Binding a strand-rich face of a pyridoxamine 5'-phosphate oxidase family protein

A surface made of β-strands poses an awkward chemical problem. Its backbone hydrogen bonds are largely spent on neighbouring strands, so a binder must work mostly with side chains, covering nonpolar ones without cutting nearby polar and charged groups off from water. The target here, a pyridoxamine 5'-phosphate oxidase family protein from Streptomycetaceae, offers such a surface. All structures and effects described below come from a structural model, and are plausible but untested predictions.

Target sequence: MPSTAGPRQSVALDGSEALRLLGSVSLGRIVFTQHALPTIRPVNHLLDNGSIIIRTHEGSALTSHTRHSNASNGSDRPGGSEGSDGPGVVVAYEADDIDPATRLGWSVVVTGYARLVTDPRELARYRALLHPWVQQTMDYTVRIHPDLVTGIRLIAVDEPVAGPPAAE

Starting binder sequence: SDDDDDEEAVVERYLRFMKRAIKMYAGRPDKKEILEFIKAVFLRRMELELGKPLSKKNLKKFQKKFEKMLKKADDDDDDDS

Here is the predicted structure of the unmutated complex.
């Protein structure tokens, strides 16, 4: 017996509201390409100081061209080189909260640079804060900067007296 | 009229996002791959937002305006002296 939700309408969210909503859930999907093939991985996230933090197996694919992990490459030089330890990869990150019965809710996509978190204090902190949905034998902690933020809210359409479906 | 206007408004909003993406990644040697990735993401997002695929007309408009913005960004990069 089909019990379907009514029609929906979308409303654009502004970027700050979209980020706040993304931060209100803990499960999302990172999207990136590997040699022109799209890859989508569900991950846990949190929003910390305006950035999305995740734990994932896909760290090496996300950092492409990482030649080494030599500690001598560490940032012992003071200065504003935070989050610039190596080249980032551009990813999309999606989170949503859509009721499957009504099909209403919201969906947010962030596009931006993803980089490995390498600072041991940050790693320890994020490992305490993020609990993965899946068991992993090795993972990476990745920071995604929300360079572009798009979001929509899916709401019920008001029932106007004009425009009933003309099904025959 | 209203449906066509709603669809065009969505397309214009995503073109503004594409313009920002072009500026943001202009210095990347892989910018073409990055921007094609973002374009594919945005095409899918527009479909979700509209509840239907873009019309043929608006799909072509989006693609043509995107290519024009890319060409302009390349020309500005050359002429920035």

The 81-residue minibinder meets the target with two helices and the loop between them. Each round makes one edit to the incumbent, the best design so far, and is judged against it.

Round 1. I38->F enlarges a residue of the binder's second helix that rests on target T111. Predicted affinity is much lower, and the edit is dropped. The model cannot place the binder reliably, so no new contacts can be read, but the ring may be too bulky for this space.

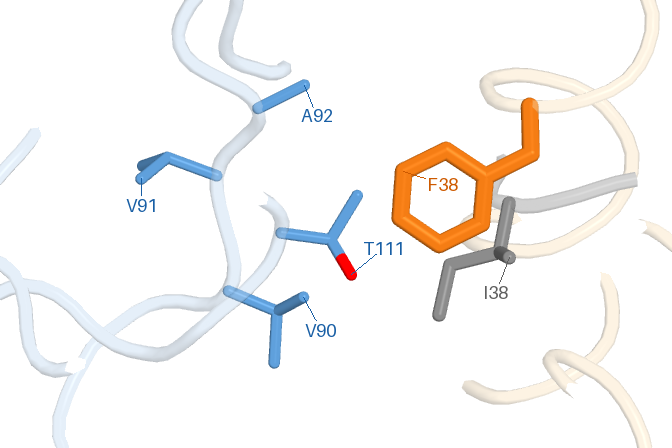
I38->F near target V90, A92 and T111, with the old side chain gray, the new one orange and target residues blue. Each close-up shows one of several predicted models, with close polar atoms joined by dashes; the description keeps to bonds found in a majority of the models.

Round 2. R45->Y replaces a second-helix arginine that lies against target S107 and V109 and hydrogen-bonds to both the side chain and backbone of S107. The edit is expected to hurt and is discarded. The binding mode becomes uncertain, perhaps because a rigid, neutral tyrosine cannot reproduce arginine's several hydrogen bonds.

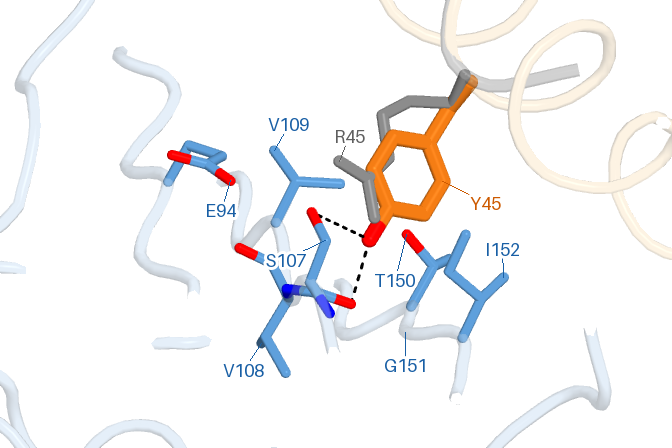
R45->Y with target E94, S107, V109 and I152.

Round 3. R45->Q puts a flexible amide in place of the same arginine, the partner of target S107 and V109. Predicted affinity is again lower, so arginine stays. No dependable arrangement emerges. Since both replacements can hydrogen-bond, arginine's reach or positive charge is probably what they lack.

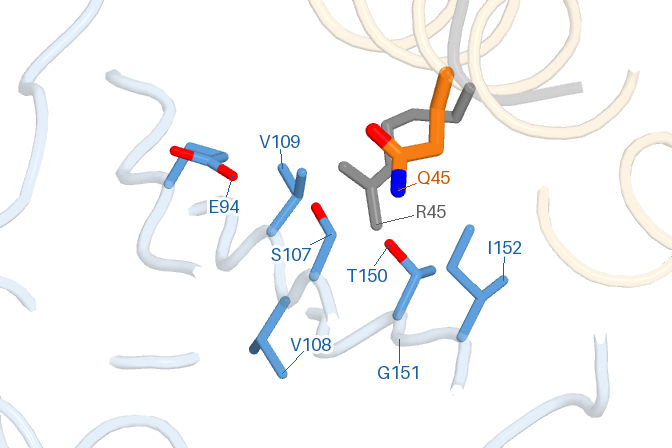
R45->Q with target E94, S107, V109 and I152.

Round 4. F42->Q exchanges a second-helix ring that touches target T150 for a polar side chain. This is expected to hurt, and the incumbent stands. The model is unsure where the variant sits; a loss of nonpolar bulk is a plausible cause.

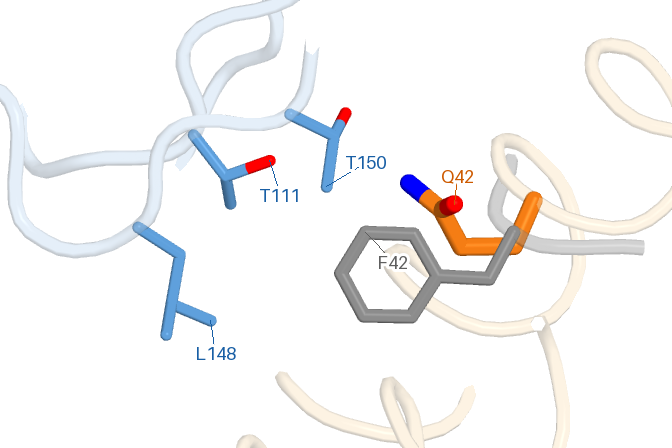
F42->Q beside target T111, L148 and T150.

Round 5. E49->A trims a second-helix glutamate that leans on target S10 and I152 and hydrogen-bonds to S10 through its own backbone. Predicted affinity is higher, and the variant becomes the incumbent. Alanine keeps the backbone bond and gives up the packing. The gain may come from removing a charge beside nonpolar I152, or from alanine's preference for helices.

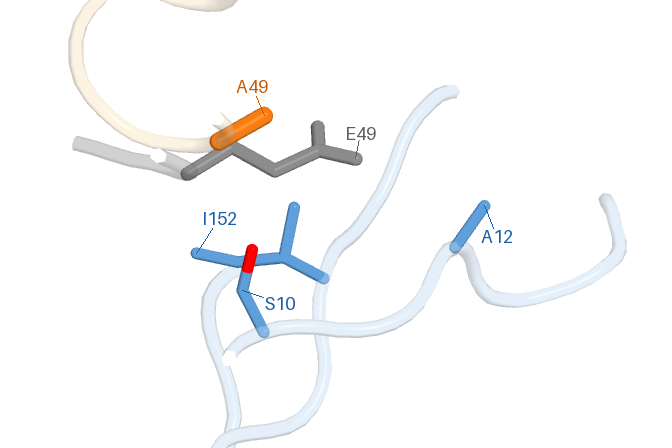
E49->A near target S10, A12 and I152.

Round 6. R28->I alters the binder's loop, where arginine lies against target P87 and Y113 and hydrogen-bonds to the backbone of G88. The edit is expected to hurt badly and is not kept. The binder's position is no longer well defined. Isoleucine is shorter and has no side-chain donor, so it presumably cannot maintain this link.

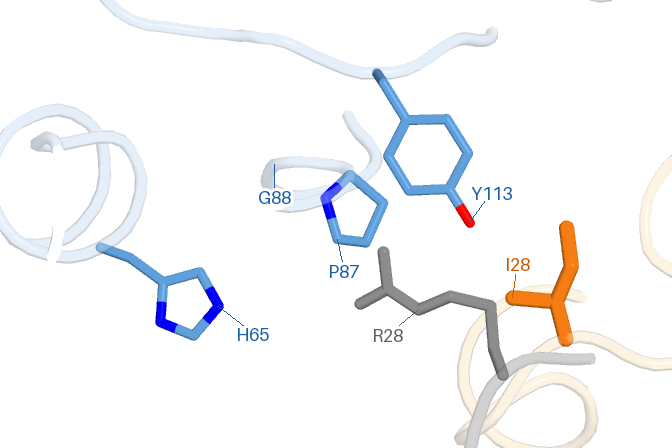
R28->I with target P87, G88 and Y113.

Round 7. Y25->M removes a first-helix tyrosine that contacts target V90 and Y113 and hydrogen-bonds to D147. Predicted affinity is far lower, and tyrosine is retained. The model finds no convincing complex. Methionine offers neither a flat ring nor a hydroxyl, and either loss could be responsible.

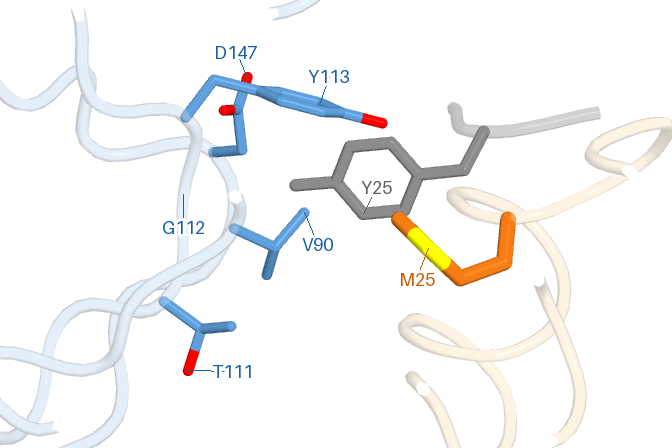
Y25->M among target V90, T111, Y113 and D147.

Round 8. I38->L swaps the isoleucine on target T111 for its isomer. A much lower predicted affinity leaves the incumbent in place, and the variant's placement is unresolved. Leucine matches isoleucine in volume, so bulk alone cannot explain both edits at this position. What leucine and phenylalanine both lack is a branch at the β-carbon, which suggests that shape matters.

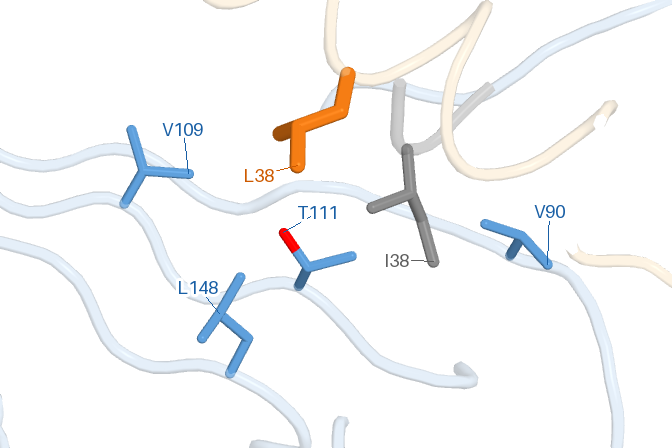
I38->L near target V90, V109, T111 and L148.

Round 9. R28->E reverses the charge of the loop residue that meets target P87, G88 and Y113. This is expected to hurt severely and is set aside. Again the model cannot settle the binder on the target. Glutamate, like isoleucine, cannot donate a side-chain hydrogen bond to a backbone carbonyl, so this position seems to need a long donor or a positive charge.

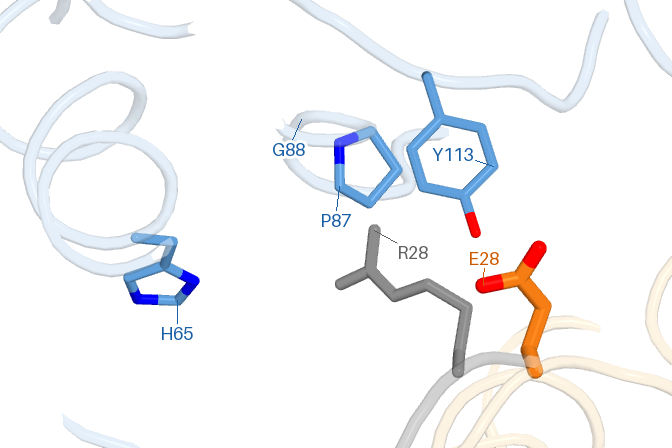
R28->E with target P87, G88 and Y113.

Round 10. F42->S shrinks a ring that, in the current incumbent, only grazes target T111, L148 and T150. Predicted affinity is lower, so phenylalanine remains. Serine makes no lasting target contact; binder F17 gains one with target L148, while binder R28 loses its bond to target G88. Given the glutamine result too, the ring may support the binder's own helix packing, since its direct contacts are faint.

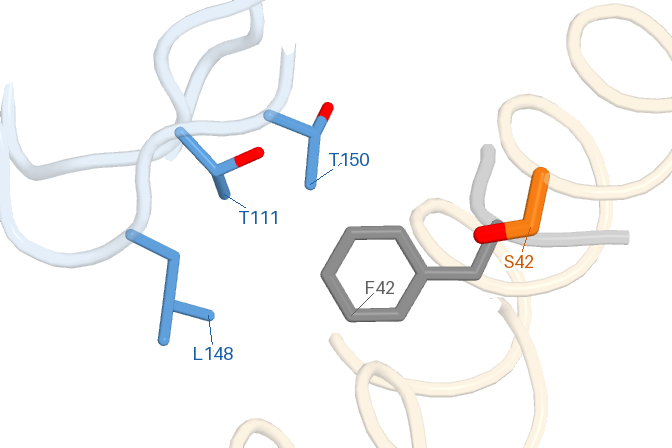
F42->S beside target T111, L148 and T150.

Round 11. M24->L changes a first-helix methionine that touches target D147. The edit is expected to help and joins E49->A in the incumbent. Leucine contacts both D147 and L148 of the target. The added nonpolar contact may contribute, as may a less flexible side chain that loses less freedom on binding.

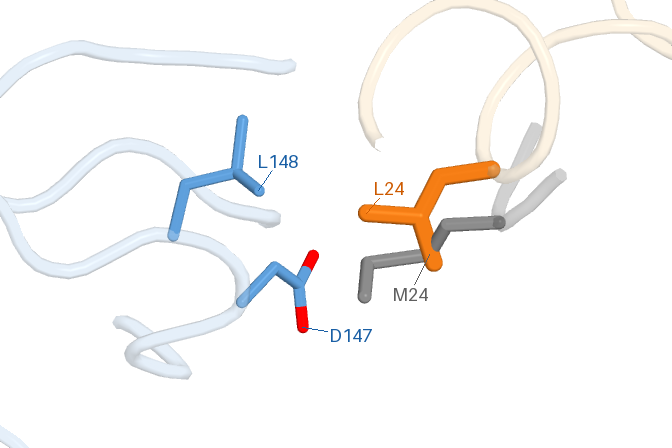
M24->L next to target D147 and L148.

Round 12. F37->M replaces a second-helix ring that sits on target V31, F32, V91 and A92. Predicted affinity is much higher, and the edit is carried forward. Methionine keeps all these contacts except A92. Binder Y25 gains a hydrogen bond to target T111, and binder R28 and V41 reach target V90 and V109, respectively. Meanwhile binder L24, F42 and L48 lose their respective contacts with target L148, T150 and I152. A slimmer, pliable side chain probably lets the helices settle more favorably against the strands.

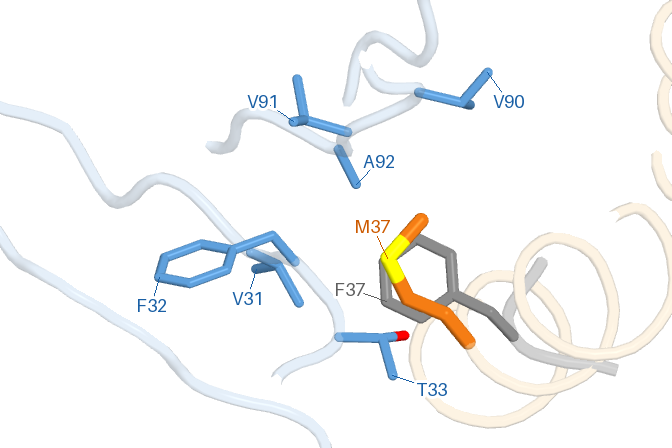
F37->M against target V31, F32, V91 and A92.

Round 13. R13->T shortens a first-helix arginine that rests on target A12. This is expected to help, giving a new incumbent. Threonine only brushes target A12 and I152, but the binder shifts: its Y14 now meets target I152, and its F17 meets A12 and G151. Binder Y25 loses its contact with target Y113 and its bond to D147, and binder R45 loses its bond to the S107 backbone. The benefit seems indirect, with the shorter side chain perhaps making room for the neighbouring rings.

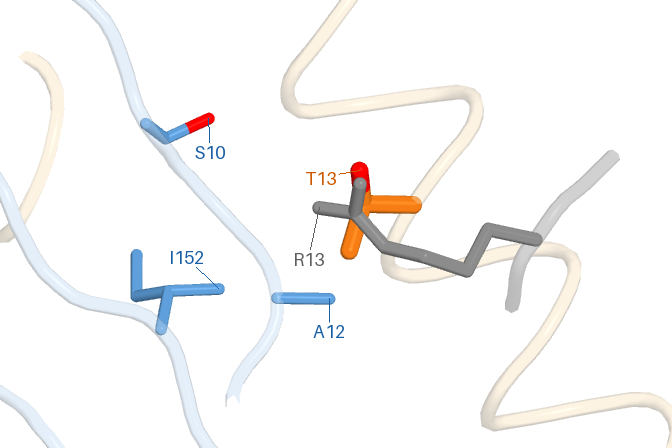
R13->T near target S10, A12 and I152.

Round 14. A40->M lengthens a second-helix alanine that has no persistent contact with the target. Predicted affinity is essentially unchanged, and alanine stays. Methionine does reach target P38 and I40, but this peripheral contact may only just repay the cost of ordering a flexible chain.

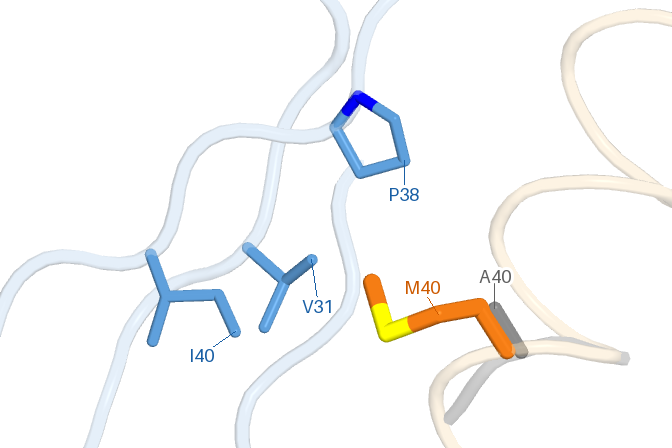
A40->M with target V31, P38 and I40.

Round 15. L24->F puts a ring in place of the leucine, which in the shifted incumbent again touches target D147 and L148. The edit is expected neither to help nor to hurt, so leucine is kept. Phenylalanine contacts only D147, and binder R20 also loses target L148. Contact with L148 therefore seems dispensable, and what leucine and phenylalanine share over methionine may be their lower flexibility.

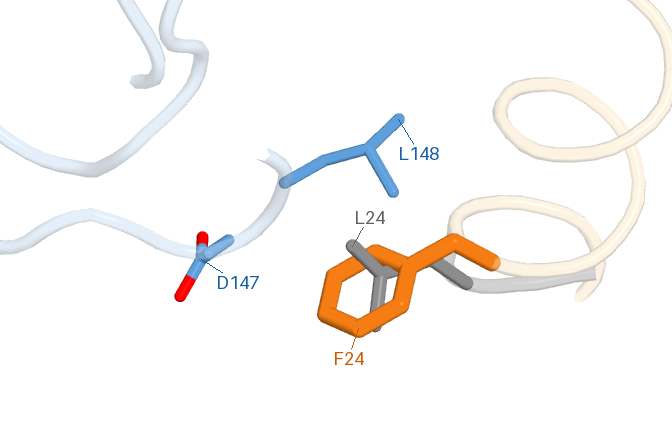
L24->F next to target D147 and L148.

The best design overall is the incumbent from round 13, carrying R13->T/M24->L/F37->M/E49->A. Its predicted affinity is far higher than that of the starting binder, and its interface is modelled with confidence.

Final binder sequence: SDDDDDEEAVVETYLRFMKRAIKLYAGRPDKKEILEMIKAVFLRRMELALGKPLSKKNLKKFQKKFEKMLKKADDDDDDDS

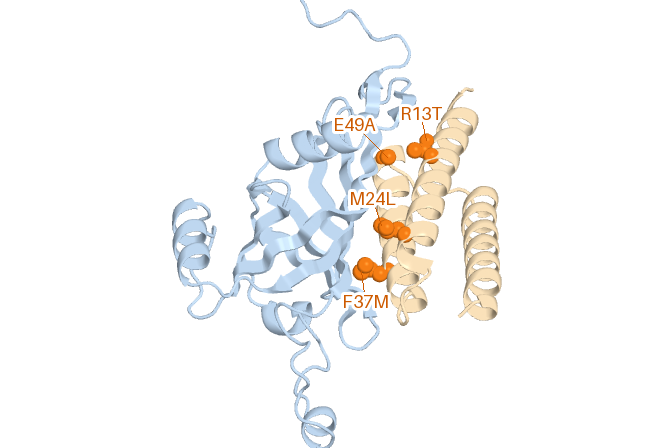
The final complex, with the target pale blue, the binder pale orange and side chains that differ from the start as orange spheres.

The predictions favor a nonpolar centre of well-fitted side chains. Binder position 38 wants isoleucine on target T111, and position 37 prefers methionine to phenylalanine over target V31, F32, V90 and V91. Position 42, finally against target V109, does better with phenylalanine than with either polar replacement. Position 24 accepts leucine or phenylalanine beside target D147. Binder Y14 and F17, which were never edited, cover the patch around target I152.

Around this centre, the predictions favor keeping three hydrogen-bonding side chains. In the final model, binder Y25 bonds to target T111 and binder R28 to target Y113, and both lie against V90. Binder R45 bonds to target S107 and forms salt bridges with E94 and D96, despite the like charge of nearby target R29. At the edge, short side chains are preferred at binder positions 13 and 49, the latter hydrogen-bonding through its backbone to target R8.

The changes to avoid, on these predictions, are reshaping binder I38, making F42 polar, and stripping R28, R45 or Y25 of their charged or aromatic groups. Added contact is not enough by itself: methionine at binder position 40 touches more of the target with no predicted gain.